# Nanobody variants against a DUF1257 protein

The target is a DUF1257 domain-containing protein: MSHISKIELEILDLETLIKACSRLGLTFHMGRRTFRYYGGTESCDHAIHVPSASYEIGVLQKEGKYELQWDDWSSGGLAKELGPGAGRLKQAYAIERVRKEAKANGYKITETTKENAIRITLSL

The starting binder is a 124-residue nanobody: EVQLVESGGGVVQPGRSLRLSCAASGFSVSSYSTHWVRQAPGKGLEWIGNIHFGMITVYNPSLKSLVTISRDDSTNTLYLQMNSLRAEDTAIYYCAKDKGFPFSILLNRKSAYWGKGTLVTVSS

The predicted pose of the binder on its target:
Amino acid sequence: MSHISKIELEILDLETLIKACSRLGLTFHMGRRTFRYYGGTESCDHAIHVPSASYEIGVLQKEGKYELQWDDWSSGGLAKELGPGAGRLKQAYAIERVRKEAKANGYKITETTKENAIRITLSL
Amino acid sequence: EVQLVESGGGVVQPGRSLRLSCAASGFSVSSYSTHWVRQAPGKGLEWIGNIHFGMITVYNPSLKSLVTISRDDSTNTLYLQMNSLRAEDTAIYYCAKDKGFPFSILLNRKSAYWGKGTLVTVSS
């Protein structure tokens, strides 16, 4: 428990999270009840497998939302693959969230990467 | 309590650049969508763009070549960089936070927190 912390990202739906995982080449294990960390396994509702990492990310349903839990100890490989604070996963989720809302409002989008930031331009 | 304070407005000559700031408190700019909007004299609100978690910026297609939105998480401040200013860019510039969940690409929602605005006048 002392190694497990929360990824600071509020998740409203799994579909967007699953698309974010796909964008990064991660595997989402629907309904898997444990995830790996330093102390063995911990309980969750779903798990995310990260290639080249020995630890996993736990997905927990809480009060109509989802929370991500992880152990970012360096030997586990998660922070190496996803950046500090899981920044790459946070960015992928945000991109997929923006794509979903843009399409719902009738916009097409163009993504451009600039200095590791993502610039999105809406069009009709 | 959520507060947004714009600054950096003033009188500038056509063709010049200007950077506006929005100091935010009561929420983290790294966790919520925050928008820039402007209102020219005698006109309605025009959405400029927003910034989301993961350094994702989304722009109004009519303004995309003129503006860049950025933020500094350590000071909880948003920026609007405007280049090649023209007289028609004269407006009160506002930053705004959607009251809803952290990812929203459209601000013309009925509820948002608004700053008081900062006036930009582009004239010779």

The site consists mainly of a target helix, spanning K90 to N105, and a neighbouring strand, I118 to S123. All structures and binding outcomes here are computed, not measured.

Numbering is sequential along each chain, not by an antibody scheme. Residues belong to the binder unless marked as the target's. Each mutant is made from, and compared with, the working design, meaning the best so far.

## 1. I56V

I56, in CDR2, rests against target Q91, A94, I95, I118 and I120. What's the binding outcome of I56V?

Result: A predicted improvement, and I56V joins the working design. Valine still touches target A94, I95 and I118, and probably fits more easily between helix and strand.

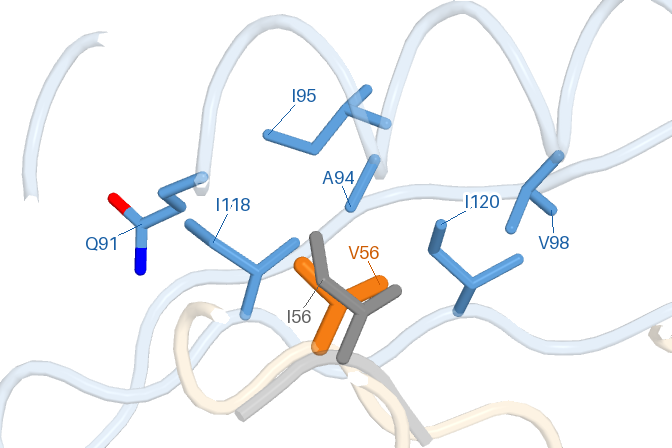
I56V near target A94, I95 and I118, with the old side chain gray, the new orange and target residues blue. The close-ups each come from a single predicted structure, whose polar contacts are dashed; the text follows the consensus of the predictions, so the two can differ.

## 2. G54A, Y59W, F103G

In CDR2, G54's backbone hydrogen-bonds to target Q91, while Y59 engages target R119 and the strand's backbone. F103, in CDR3, covers target A94, R97 and V98. Is it true that G54A, Y59W and F103G would leave binding unaffected?

Result: No, predicted binding drops sharply. No reliable bound arrangement emerges, so contacts cannot show which change is responsible.

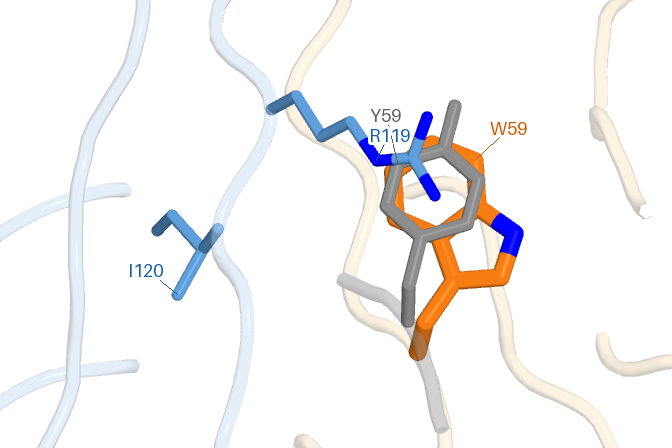
Y59W beside target R119 and I120.

## 3. M55G, F103S, I105V

M55, in CDR2, meets target A117 and I118. In CDR3, F103 covers target A94, R97 and V98, and I105 touches target V98, E101 and A102. Do M55G, F103S and I105V improve recognition?

Result: No, modelled recognition worsens greatly. G55 only grazes the strand and S103 makes no lasting contact, though V105 still reaches the helix. Lost hydrophobic packing is a plausible cause, but no single change is isolated.

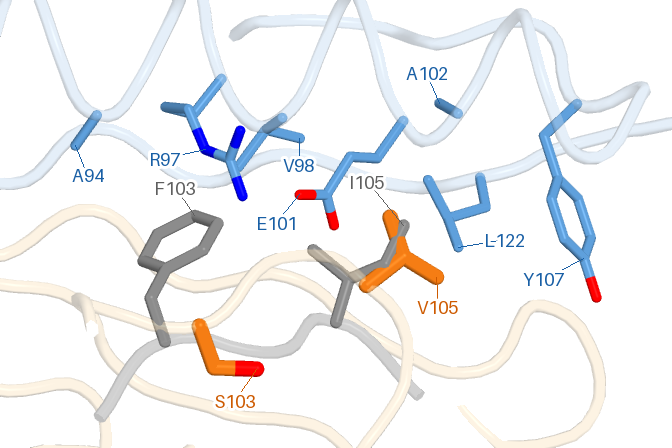
I105V and F103S near target R97, V98 and E101.

## 4. G54Y, Y59D, S104M

G54 bonds to target Q91, Y59 holds target R119 and the strand, and CDR3's S104 brushes target E101. Is combining G54Y, Y59D and S104M a gain or a loss?

Result: Seemingly a large loss, as computed. The binder's placement becomes uncertain. Added bulk or the missing ring at position 59 could contribute.

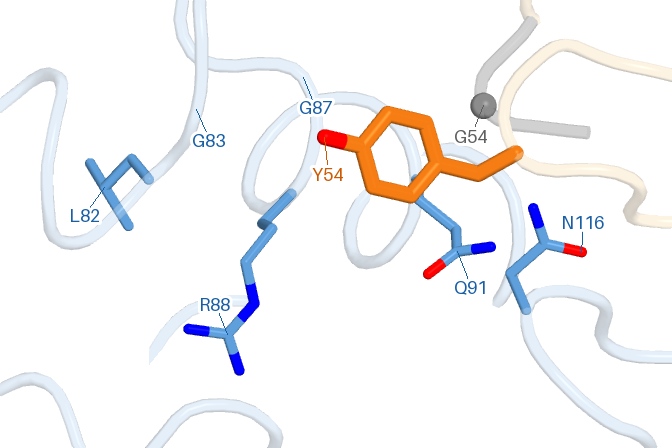
G54Y near target G87, R88 and Q91.

## 5. G100R

G100, in CDR3, has no stable contact with the target. What's the binding outcome of G100R?

Result: A predicted improvement, and G100R is carried forward. Arginine makes no stable contact either, but L106 now reaches target N105 and Y107, while M55 leaves target A117. The benefit may come indirectly, through the shape of CDR3.

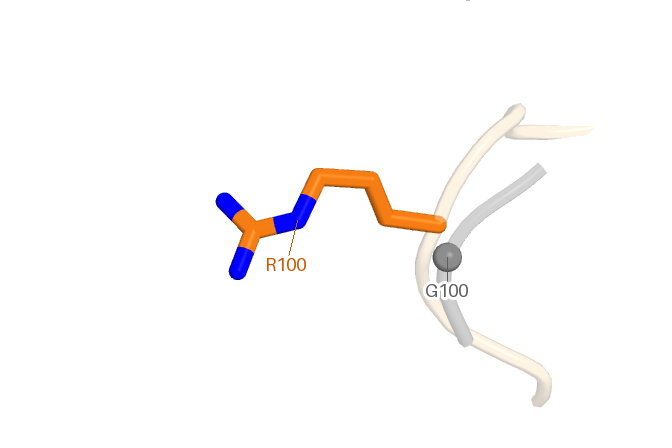
G100R, with no target residue close enough to draw.

## 6. G54E, Y59E, I105H

G54 bonds to target Q91, Y59 grips target R119 and the strand, and I105 touches target V98, A102 and L122. Would G54E, Y59E and I105H leave binding unaffected?

Result: No, computed binding falls steeply. The model finds no convincing complex, perhaps because these charged or polar groups are costly to bury.

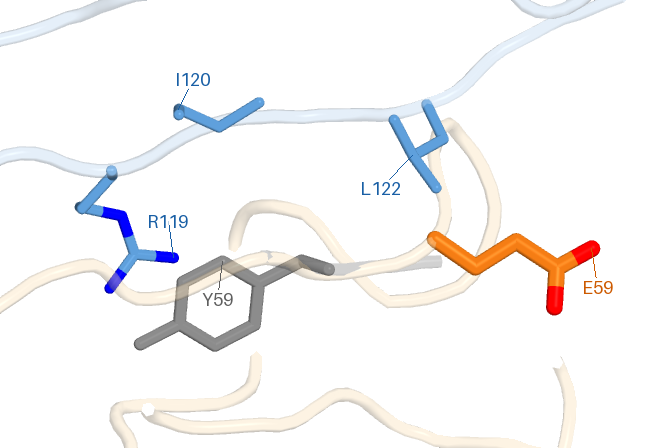
Y59E, laid onto the earlier design's pose, near target R119, I120 and L122.

## 7. V58A

V58, in CDR2, bridges helix and strand through target V98, I120 and L122. Does V58A confer improved recognition?

Result: No, predicted recognition is far worse. Alanine reaches only target I120, and its lone methyl group probably leaves this hydrophobic cluster underfilled.

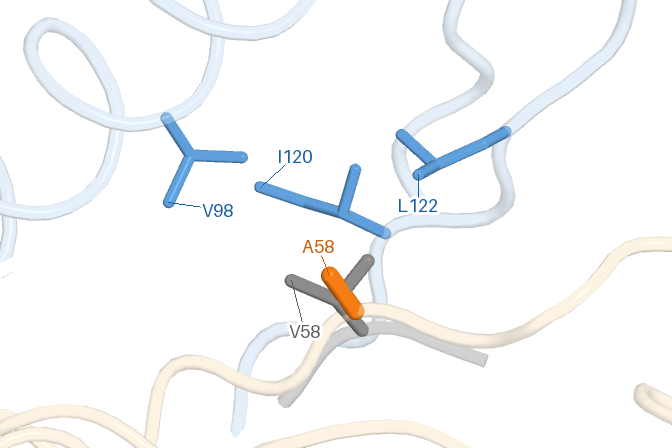
V58A beside target V98, I120 and L122.

## 8. D98N

D98, in CDR3, makes no persistent target contact. Is D98N a gain or a loss for binding?

Result: Seemingly a loss, by prediction. N98 also stays off the target. S104 and I105 gain hydrogen bonds to target E101, but F103 loses its contact there and L106 leaves target Y107. The loop may shift, giving up useful packing.

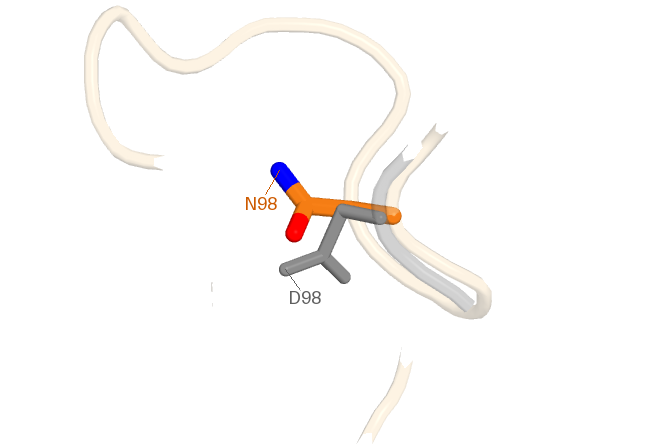
D98N, with no target residue in drawing range.

## 9. L106S

L106, in CDR3, leans on target N105 and Y107 at the helix's end. What's the binding outcome of L106S?

Result: A predicted reduction. Serine keeps neither contact, and I105 loses touch with target L122. A small polar side chain seems unable to cover this patch.

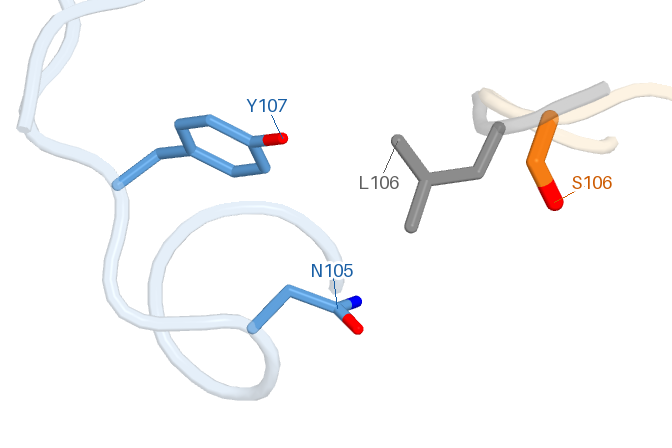
L106S near target N105 and Y107.

## 10. L106Y

The working design still has L106 against target N105 and Y107. Is it true that L106Y would leave binding unaffected?

Result: No, binding is expected to drop. Tyrosine touches only target Y107, and its flat ring may fit less well than branched leucine.

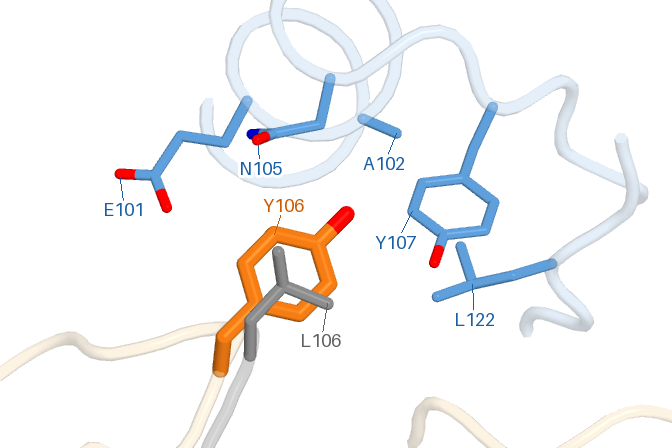
L106Y near target E101, N105 and Y107.

## 11. T57F, P102R, F103E

T57, in CDR2, pairs its backbone with target I118 and I120, and its hydroxyl bonds to the former. In CDR3, P102 skims target E10, and F103 lies on target R97, V98 and E101. Do T57F, P102R and F103E improve recognition?

Result: No, computed recognition is much worse. F57 keeps the pairing and touches target A117 but lacks the hydroxyl, while R102 remains peripheral. E103 forms a salt bridge with target R97 yet covers less of the helix. The new charge pair apparently cannot offset the combined losses.

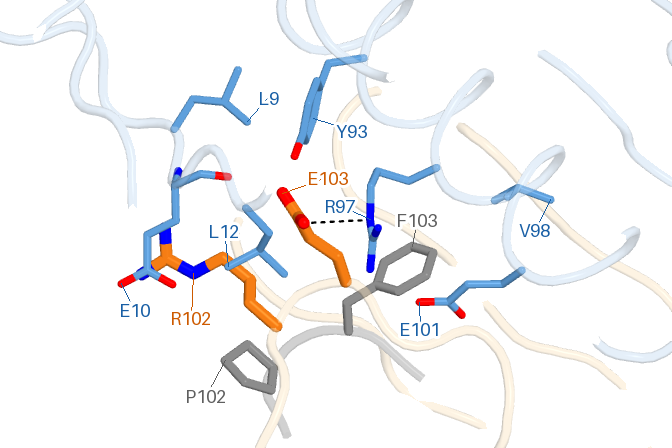
F103E and P102R near target E10, R97 and V98.

## 12. D98N, F101G, R109Y

CDR3's D98, F101 and R109 all lack stable target contacts in the working design. Is combining D98N, F101G and R109Y a gain or a loss?

Result: Seemingly a gain in predicted binding, and all three are kept. None makes lasting contact, though I105's backbone gains a bond to target E101. D98N alone gains that bond too and fares worse, so the contacts do not explain this result.

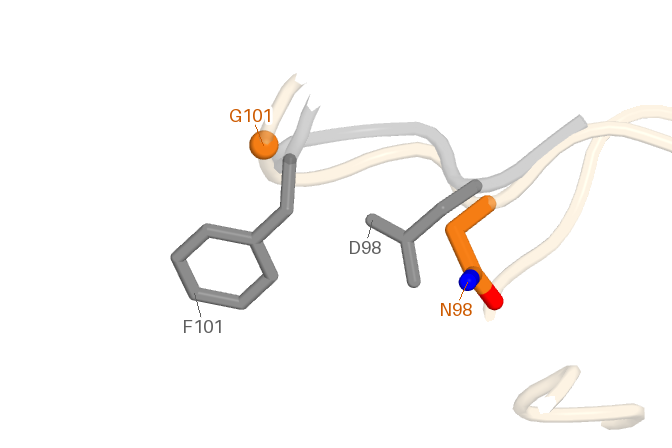
D98N and F101G, with no target residue near enough to show.

## 13. I105H

I105 nestles among target V98, E101, A102 and L122, its backbone bonded to the glutamate. What's the binding outcome of I105H?

Result: A large predicted reduction. Histidine touches only target E101 and L122 and loses the backbone bond, while L106 leaves target Y107. A polar ring probably suits this mostly hydrophobic hollow poorly.

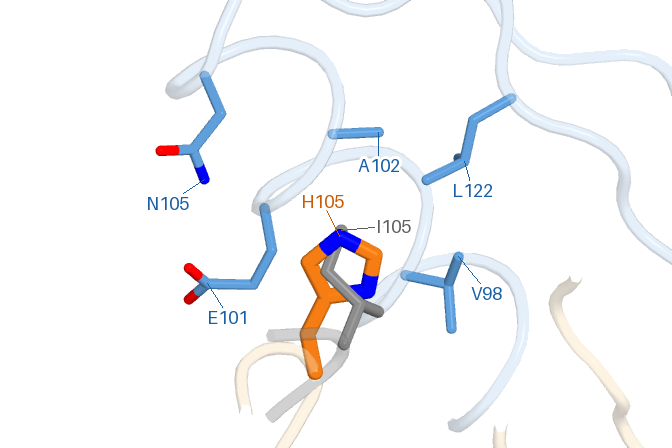
I105H among target V98, E101, A102 and L122.

## 14. G54A

G54 meets target Q91 through a backbone hydrogen bond. Is it true that G54A would leave binding unaffected?

Result: Yes, predicted binding is essentially unaffected, and the working design keeps glycine. Alanine retains the bond and adds packing against target K90 and Q91. This tolerance suggests that mutant 2 suffers mainly from its other changes, although the backgrounds differ.

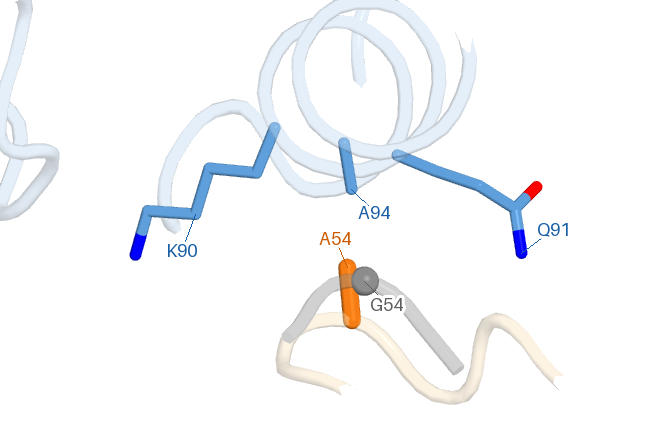
G54A beside target K90, Q91 and A94.

## 15. L106F

L106 sits against target N105 and Y107. Does L106F confer improved recognition?

Result: No, modelled recognition worsens. Phenylalanine keeps both neighbours and adds target E101, so the contacts offer no explanation. Alongside serine and tyrosine, it suggests that leucine's particular size and shape matter.

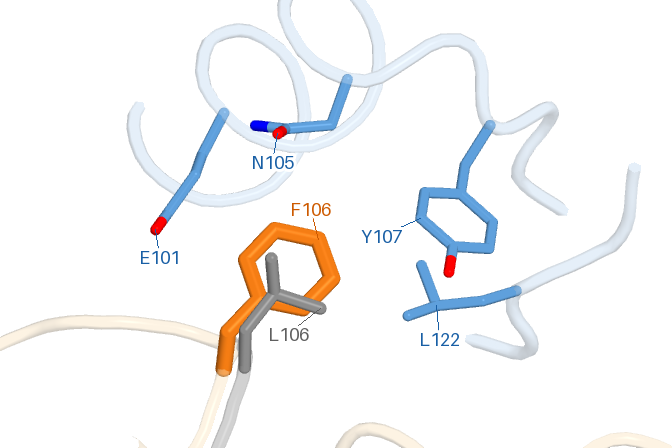
L106F near target E101, N105 and Y107.

## 16. G54Y, T57W, V58W

G54 bonds to target Q91, T57 pairs with target I120, and V58 touches target V98, I120 and L122. Is combining G54Y, T57W and V58W a gain or a loss?

Result: Seemingly a heavy loss, as modelled. The binder cannot be placed reliably, possibly because the large rings crowd CDR2 away from the target.

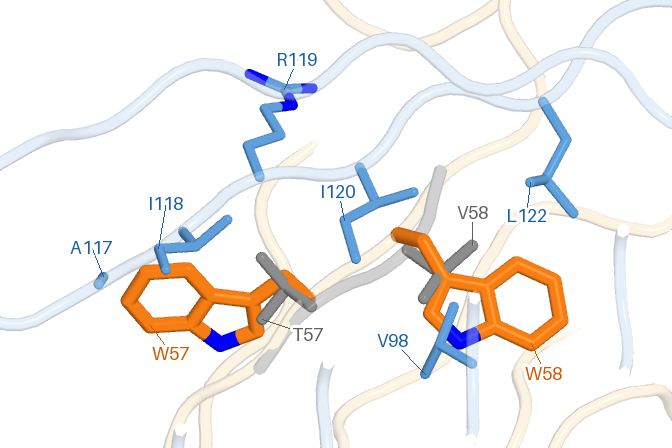
T57W and V58W near target V98, I118, I120 and L122.

## 17. G54R, V58P, Y59D

G54 meets target Q91, V58 fills the cluster around target I120, and Y59 holds target R119 and the strand. What's the binding outcome of G54R, V58P and Y59D?

Result: A large predicted reduction, with no trustworthy complex. Proline may distort the strand pairing and aspartate lacks tyrosine's ring, but the changes' effects cannot be separated.

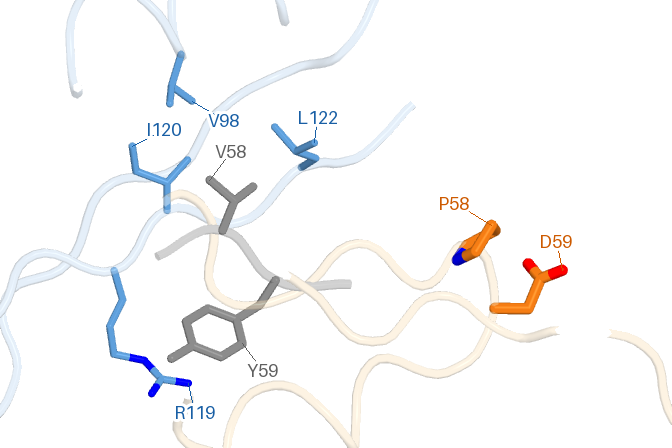
Y59D and V58P, laid onto the earlier design's pose, near target V98, R119 and I120.

## 18. V56Y

V56 tucks against target A94 and I95. Would V56Y leave binding unaffected?

Result: No, expected binding drops severely, and no dependable binding mode remains. Since valine also outranks isoleucine, space here is probably too tight for tyrosine.

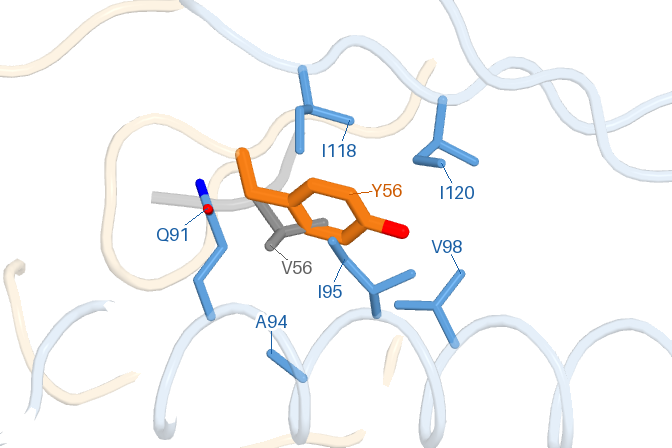
V56Y among target A94, I95, I118 and I120.

## Which design ranks best?

Mutant 12, carrying I56V, D98N, G100R, F101G and R109Y, has a confidently modelled interface and far better predicted binding than the start.

Its sequence is: EVQLVESGGGVVQPGRSLRLSCAASGFSVSSYSTHWVRQAPGKGLEWIGNIHFGMVTVYNPSLKSLVTISRDDSTNTLYLQMNSLRAEDTAIYYCAKNKRGPFSILLNYKSAYWGKGTLVTVSS

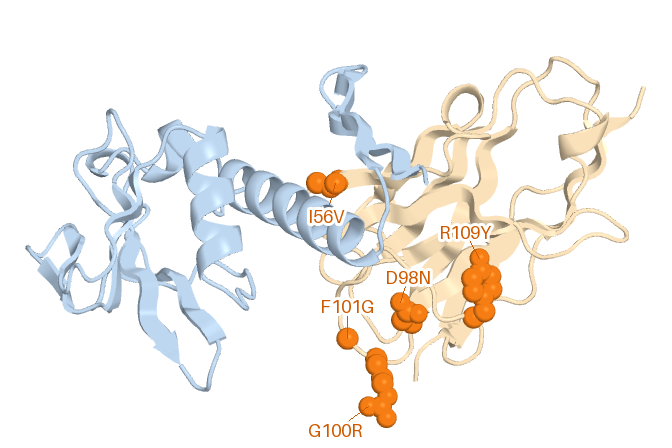
The final complex, with the target pale blue, the binder pale orange and side chains that differ from the start as orange spheres.

## What does this target want from a binder?

The predictions favor a CDR2 whose backbone pairs with the target strand through T57 and Y59, with the tyrosine also holding target R119. Framework residues W47, P61, K64, V67 and T68 add contacts along that strand. Between helix and strand, they favor valine at both 56 and 58: larger residues fare worse at 56, and alanine appears too small at 58. Position 54 accepts glycine or alanine.

Along the helix, the favored side chains are hydrophobic: isoleucine at 105, leucine at 106 and probably phenylalanine at 103. The evidence for T57, Y59 and F103 is less direct, since they change only in combinations. CDR3 positions off the interface also count, with R100 favored individually and N98, G101 and Y109 as a set.

The predictions argue against crowding CDR2, putting polar groups into hydrophobic contacts, or replacing L106 with an aromatic residue. An extra contact or salt bridge does not by itself mean better predicted binding.